Reading substitutions in a minibinder against a halobacterial copper-binding protein

A methionine in one of the target's loops lies against several side chains of the starting design, a three-helix minibinder of 65 residues. The target is a plastocyanin/azurin family copper-binding protein from Halobacteria. All structures and outcomes here are computed predictions, not laboratory measurements.

Target: MQKNRRKTLKQIAVVATTLGVAGCSNSADSGTAESENGTAEPGNSGSTNQEESDYTVGMYTDLYNDPVGLHIQPGETVSFKLVSGAHSATAYHPDNENALRRRIPEGAEAWDTGVFGDTGTTREVTFETEGTHDYYCIPHKMVGMVGRIVVGEPGGPAEESENPDMKLPDSQRIVDEDKVTWEDWQSNV

Starting design: MSREEFYERLDMLYEELLMINDEEEAIFLMRVFFRRMKKRGAEASDEEFEELFRILLEMWREAKR

Predicted complex (target, then binder):
């Protein structure tokens, strides 16, 4: 017999909200023994790519993409590297799981690396359609593991509203700087 | 972020937690979730976040027994 976990969770959340817990004791959280395994290795991606037509976006256990914003030209290929954990890079396109809304240029095809977990492996996507391409990690969409690739110039549905899952760098900044690293962006999220 | 949207994301979080067997990994995902929901202006106090965290962790532990 299946437990009604969704109902129970909502009931508990309502009770906690209405009671207004008296003690906001921040120091009593379980001091979970975290092994700080150097989860983020800085990417060496070059910002100018005249000599190199390929780019790498790292995907990390700490639930971010690096760079979180990347500027490329039509016809160029991005390698999504699994640095740690298990992740996908999945376009905001109606044909993709849980996309909910389009945040890639009109006419751009849906793309999706699928979820993969073999550390050090890559999945590649070649971008033909100019404009702003937002993407998310399927299992981590609800926490805002998202990214943005600007192909040529900004444009399309992604420019019409903020990303619903997490704030992303402005597309013009991405163009002006060639990339926005997670290190530079993380204080905004 | 509205309360309705926050609860929808909380439900999604729990579904993903059930796919995780390692407690430290589950706790890490929960920490990221509440930090980012707070930054996005979820309508909940710090005390409500702490209570939800403890409830979710207990539910997860029970589900993994």
């Amino acid at each position: 017999m299946q437990k009604n976990r969704r109902k129970t969770l909502k009931q508990i959340a309502v009770v906690a909200t209405t009671l207004g817990v008296a003690g906001c004791s921040n120091s009593a959280d379980s001091g979970t023994a975290e092994s700080e395994n150097g989860t983020a290795e800085p990417g060496n991606s070059g910002s100018t790519n005249q000599e190199e037509s390929d780019y790498t976006v790292g995907m990390y256990t700490d639930l971010y993409n690096d760079p979180v914003g990347l500027h490329i030209q039509p016809g160029e290929t991005v390698s999504f590297k699994l640095v740690s954990g298990a992740h996908s890079a999945t376009a905001y396109h109606p044909d993709n799981e849980n996309a909910l809304r389009r945040r890639i240029p009109e006419g751009a095809e849906a793309w999706d690396t699928g979820v993969f977990g073999d550390t050090g492996t890559t999945r590649e996507v070649t971008f033909e359609t100019e404009g702003t391409h937002d993407y998310y990690c399927i299992p981590h969409k609800m926490v805002g593991m998202v990214g943005r690739i600007v192909v040529g110039e900004p444009g399309g549905p992604a420019e019409e509203s903020e990303n619903p899952d997490m704030k992303l760098p402005d597309s013009q900044r991405i163009v002006d700087e060639d990339k926005v690293t997670w290190e530079d962006w993380q204080s905004n999220v | 972020m509205s309360r309705e949207e926050f609860y929808e994301r909380l439900d999604m979080l729990y579904e993903e937690l059930l796919m995780i067997n390692d407690e430290e990994e589950a706790i890490f995902l929960m920490r990221v979730f509440f930090r980012r929901m707070k930054k996005r202006g979820a309508e909940a106090s710090d005390e409500e976040f702490e209570e939800l965290f403890r409830i979710l962790l207990e539910m997860w532990r029970e589900a993994k027994r």

Each candidate is made from, and compared with, the reference, meaning the best design so far. Residues belong to the binder unless marked as the target's.

1. Problem: How does Arg9Leu/Glu50Leu/Leu56Met compare with the start? Solution: It scores far below. In helix 1, Arg9 forms a salt bridge with target Asp165 and hydrogen-bonds to the backbone of target Met142 and Pro164. Leucine only packs against that methionine. The lost polar bonds probably outweigh Met56's firmer contact with target Leu9.

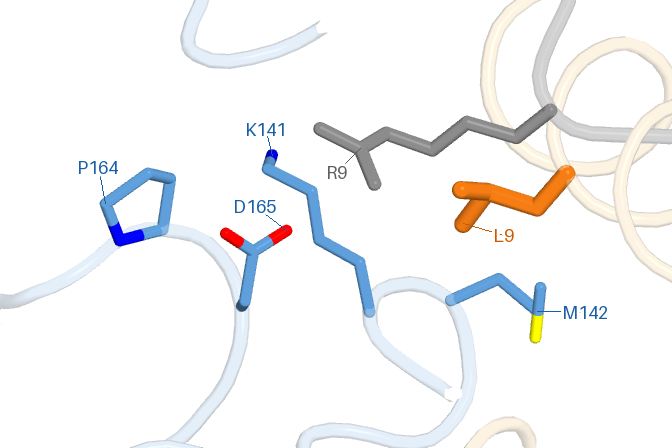
Arg9Leu near target Met142, Pro164 and Asp165, with the old side chain gray, the new one orange and target residues blue. The close-ups each come from a single predicted structure, whose polar contacts are dashed; the discussion ignores those that don't recur across predictions.

2. Problem: What does Asp11Ser/Glu16Asn/Ala63Leu do? Solution: It is predicted to destabilize the complex. Glu16, in helix 1, rests on target Pro139 and Met142, while the shorter asparagine reaches only the methionine. Ser11 gives up marginal contacts, and position 63 has no steady partner, so lost reach at 16 is a plausible cause.

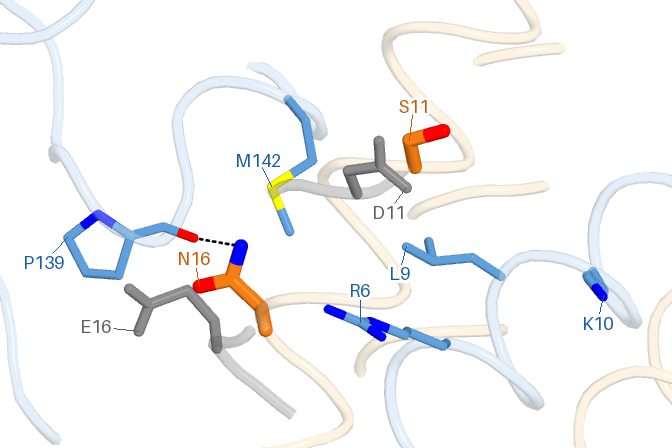
Glu16Asn and Asp11Ser near target Arg6, Pro139 and Met142.

3. Problem: How does Tyr7Ile/Asp11Met/Ile27His fare? Solution: It is predicted to be severely damaging, with no reliable binding arrangement. In the reference, Tyr7 lies against target Ala13, Asp11 grazes target Arg6 and Leu9, and Ile27 makes no lasting contact. Blame cannot be assigned.

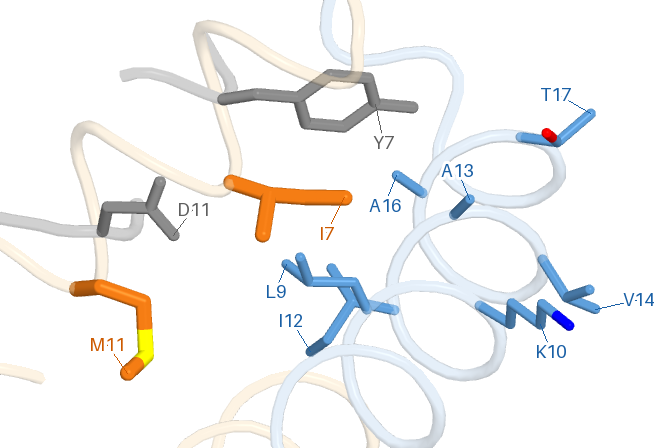
Tyr7Ile and Asp11Met near target Leu9, Lys10 and Ala13.

4. Problem: What follows from Phe28Trp/Glu50Asp? Solution: The candidate scores above the reference and replaces it. In helix 2, Trp28 keeps phenylalanine's contact with target Asp62 and adds a hydrogen bond to the backbone of target Thr61, which an indole NH can donate. Position 50 has no steady contact, making tryptophan the likelier contributor.

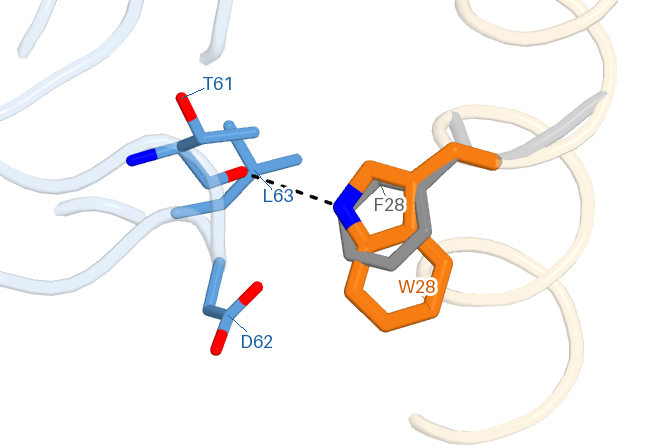
Phe28Trp near target Thr61, Asp62 and Leu63.

5. Problem: What is the effect of Tyr7Phe/Met12Gln/Leu13Phe? Solution: It is predicted to stabilize the complex and is carried forward. Phe7 meets target Lys10 and Ala13, where Tyr7 had lost steady contact. Gln12 stays on target Met142. Phe13 covers that methionine, which leucine only brushed, and target Val143. As the binder shifts, Glu16 gains a hydrogen bond to the backbone of target Lys141, while Arg9, Trp28 and Arg36 each lose a backbone bond. Fuller hydrophobic packing may explain the gain.

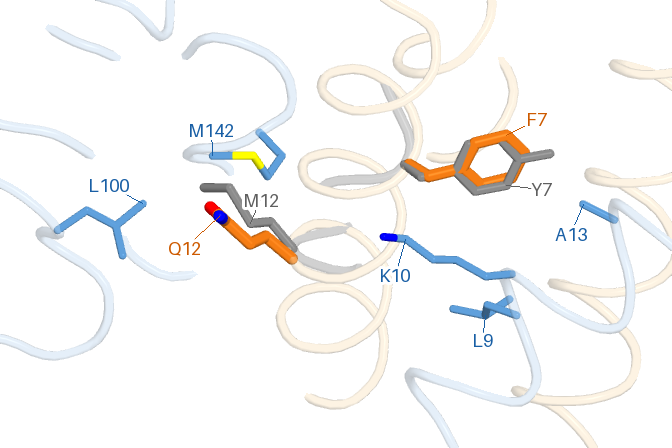
Tyr7Phe and Met12Gln near target Lys10, Ala13 and Met142.

6. Problem: Where does Glu16Leu/Met19Phe/Leu29Phe land? Solution: Far below the reference, without a dependable pose. Leucine cannot reproduce Glu16's hydrogen bonds to the backbone of target Lys141 and Met142. Rigid rings may also fit poorly where Met19 meets target Ile138 and Pro139, and where Leu29 meets target Leu63 and His140.

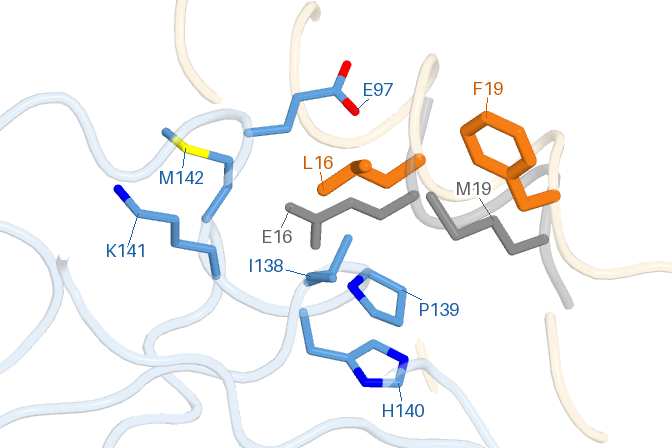
Glu16Leu and Met19Phe near target Ile138, Pro139, Lys141 and Met142.

7. Problem: What happens with Glu15Asp/Asn21Phe? Solution: The pair is predicted to be highly damaging, leaving the binder's placement uncertain. Glu15 forms a salt bridge with target Arg6, and Asn21 sits in a loop without a steady target contact. Either a shorter acid or a hydrophobic ring in the loop could be responsible.

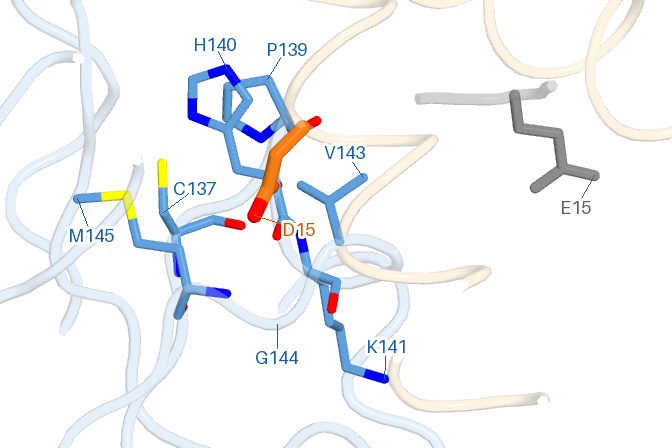
Glu15Asp with target Pro139, His140 and Lys141.

8. Problem: How does Asp11Glu/Tyr14Phe/Asn21Asp compare? Solution: It scores far below, and no trustworthy pose emerges. Asp11 and Tyr14 only skim target Leu9, and Asn21 has no regular partner. These contacts do not explain such a loss from conservative substitutions.

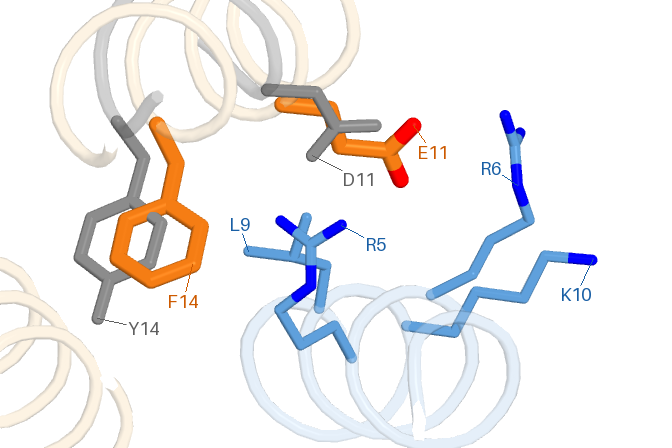
Asp11Glu and Tyr14Phe near target Arg6 and Leu9.

9. Problem: What does Arg9Tyr/Glu48Arg/Ala63Met bring? Solution: It is predicted to destabilize the complex greatly. Tyr9 still touches target Met142 but loses the bonds to target Pro164 and Asp165. New contacts from helix 3, Arg48 with target Leu19 and Met63 with target Asn4, do not compensate. As in candidate 1, arginine's charge and hydrogen bonding appear to matter.

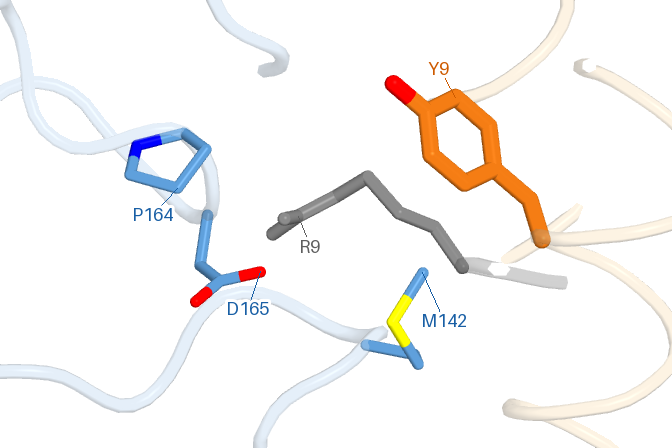
Arg9Tyr near target Met142, Pro164 and Asp165.

10. Problem: How does Glu23Ile/Phe33Met/Ile55Tyr perform? Solution: It scores far below, with no convincing placement. In the reference, Phe33 presses on target Met142, Ile55 meets target Ile12, and Glu23 has no stable contact. Removing one ring or adding another could spoil these hydrophobic fits.

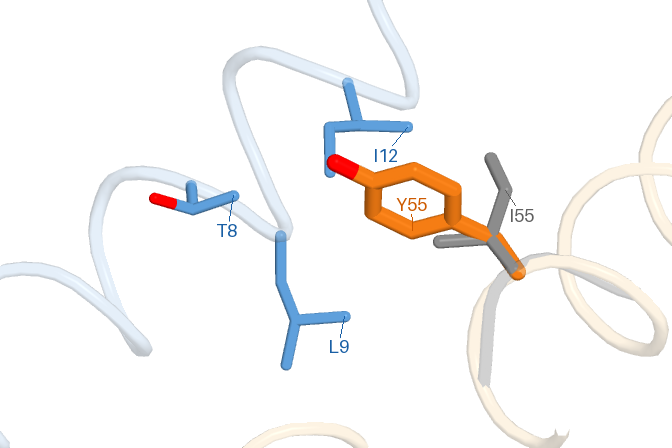
Ile55Tyr near target Thr8, Leu9 and Ile12.

11. Problem: What comes of Phe7Tyr/Gln12Met/Trp28Phe? Solution: It is predicted to be very damaging, and the pose becomes unreliable. This restores starting residues at contacts with target Lys10 and Ala13 (position 7), Met142 (12), and Asp62 and Leu63 (28). Phe13 remains, so it apparently cannot sustain the earlier gains without them.

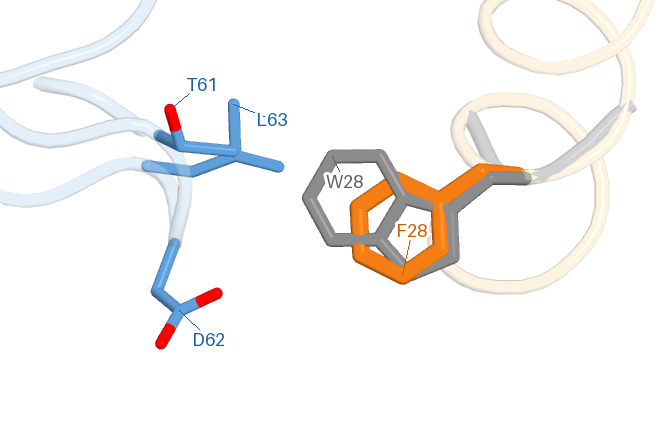
Trp28Phe near target Thr61, Asp62 and Leu63.

12. Problem: How does Phe7Leu/Met37Gln/Arg61Gln fare? Solution: It scores far below the reference. Leu7 keeps target Ala13 but loses target Lys10, and the other two positions make no steady contact. The binder shifts, taking Arg9 and Phe13 off target Met142 and Glu16 off target Pro139. That looser hold probably outweighs new polar bonds elsewhere.

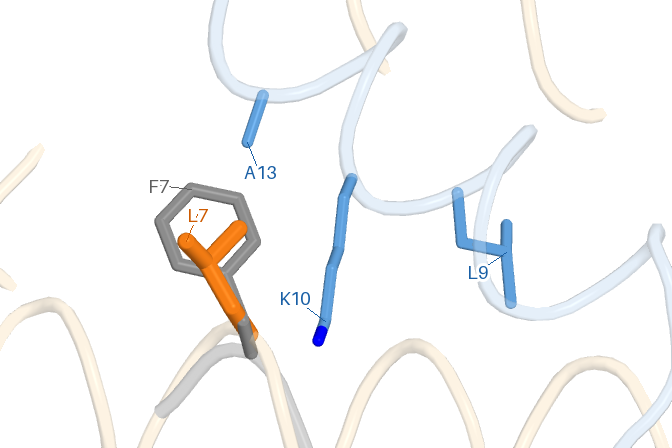
Phe7Leu near target Leu9, Lys10 and Ala13.

13. Problem: What is the result of Phe7Tyr/Glu16Asn/Asn21Ser? Solution: It is predicted to destabilize the complex severely, and no clear pose forms. Asparagine may be too short for Glu16's bonds to the backbone of target Lys141 and Met142, echoing candidate 2. The changes at position 7 and in the loop could also contribute.

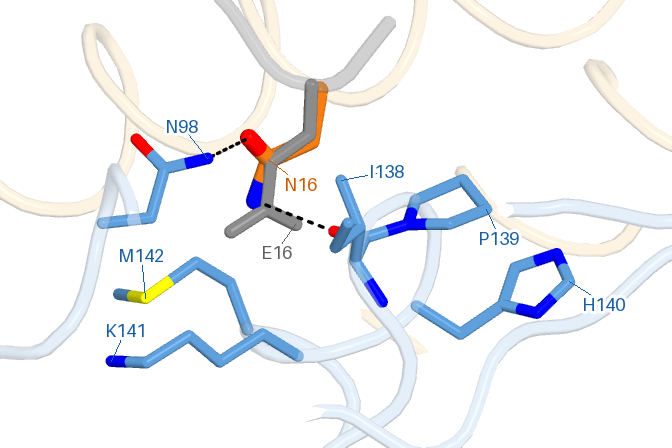
Glu16Asn near target Pro139, Lys141 and Met142.

14. Problem: What does Glu15Asp/Val32Ile do? Solution: It is predicted to be advantageous and becomes the reference. Asp15 loses the salt bridge to target Arg6. In helix 2, Ile32 leaves target Leu63 but stays on target Val143, where its extra carbon may fit better. The bridge seems dispensable, shifting suspicion in candidate 7 toward Asn21Phe.

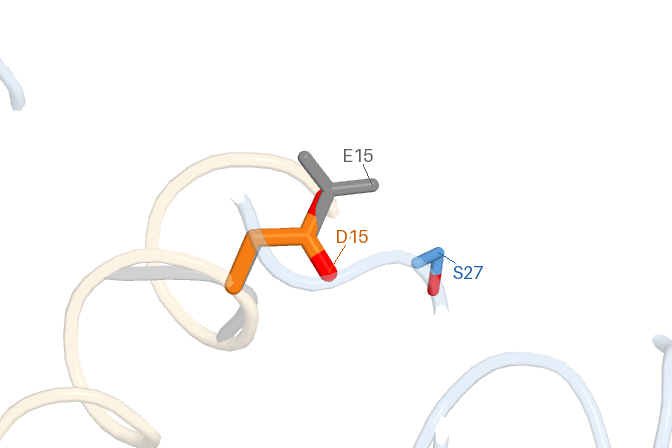
Glu15Asp with target Ser27.

15. Problem: Where does Leu10Ile/Glu16Trp stand? Solution: Far below the reference. Ile10 preserves the contact with target Leu9, but Trp16 touches only target Pro139, forfeiting the backbone bonds to target Lys141 and Met142. Phe13 also slips off that methionine. Bulk seems a poor substitute for glutamate's hydrogen bonding.

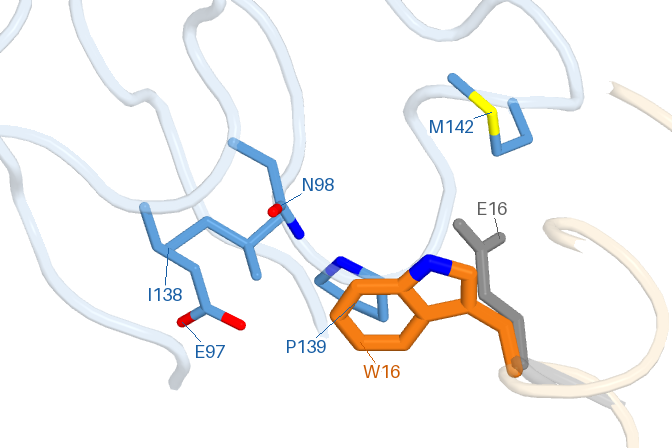
Glu16Trp near target Ile138, Pro139 and Met142.

16. Problem: What follows from Glu25Ala/Leu29Lys/Leu52Ile? Solution: The set is predicted to be strongly damaging, with no credible pose. Leu29 lies against target His140, where lysine might bury an unpaired charge. Glu25 has no lasting contact and Leu52 just grazes target Ala13, so Lys29 is the leading suspect.

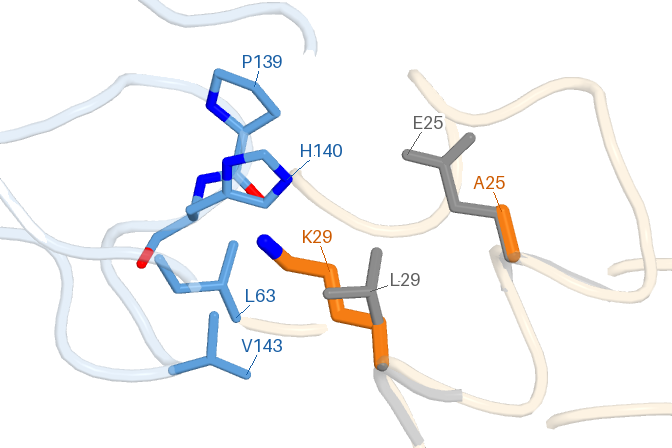
Leu29Lys and Glu25Ala near target Leu63, His140 and Val143.

17. Problem: How does Leu18Gly/Glu58Gln compare? Solution: It scores far below. Neither position steadily touches the target before or after, yet the binder moves. Contacts offer no explanation, though glycine may weaken helix 1 or its packing within the binder.

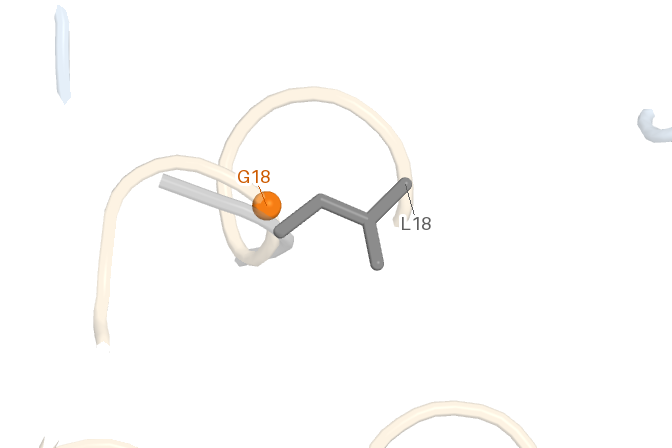
Leu18Gly, with no target residue close enough to be drawn.

18. Problem: What is the effect of Phe7Glu/Glu8Arg/Asp15Gly? Solution: It scores above the reference and is kept. Glu7 trades phenylalanine's packing on target Leu9, Lys10 and Ala13 for light contact with target Ala13 and Val14. Arg8 newly brushes target Leu100, and Gly15 target Arg6. The binder shifts, and Arg3 gains a hydrogen bond to the backbone of target Ala13. That may help, but the contacts explain the gain only weakly.

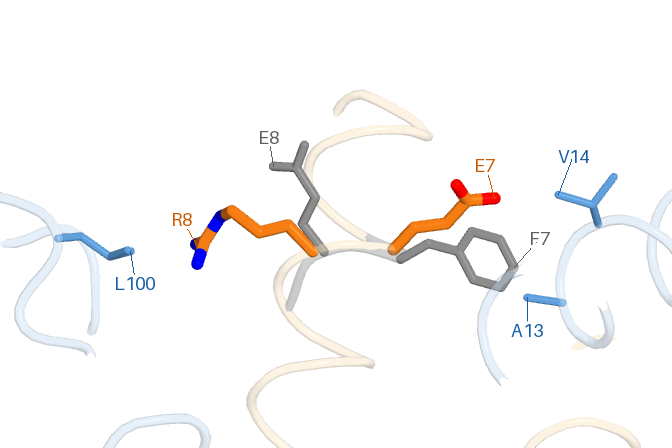
Phe7Glu and Glu8Arg near target Ala13, Val14 and Leu100.

Candidate 18 is the best overall, building on candidates 4, 5 and 14. It scores far above the start, and its interface is predicted with confidence.

Final design: MSREEFERRLDQFYGELLMINDEEEAIWLMRIFFRRMKKRGAEASDEEFDELFRILLEMWREAKR

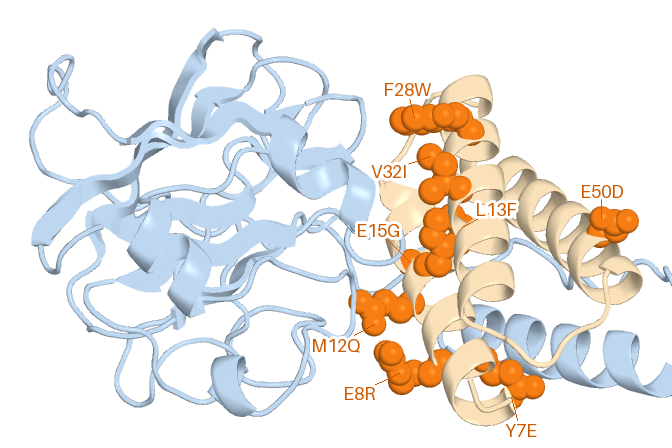
The final complex, with the target pale blue, the binder pale orange and side chains that differ from the start as orange spheres.

The predictions favor a hydrophobic patch over target Met142 and Val143, supplied by Phe13, Ile32 and Phe33, with Gln12 alongside. Around it they favor long polar side chains: Glu16 for the backbone of target Lys141 and Met142, and Arg9, joined by Arg36 and Arg40, for target Pro164 and Asp165. Trp28 suits target Thr61 and Leu63, Leu29 suits target Leu63 and His140, and Met19 suits target Ile138 and Pro139. Along the target's helix, nonpolar Leu52, Ile55, Leu56 and Met59 cover target Leu9, Ile12 and Ala13, while Arg3 and Asp11 add polar bonds. Positions 7 and 15 need neither a ring nor a salt bridge in the final design.

The predictions disfavor replacing Arg9 or Glu16, putting lysine or phenylalanine at 29, placing glycine at 18, or altering the loop's Asn21. Because every candidate combines substitutions, each single-position preference remains an inference.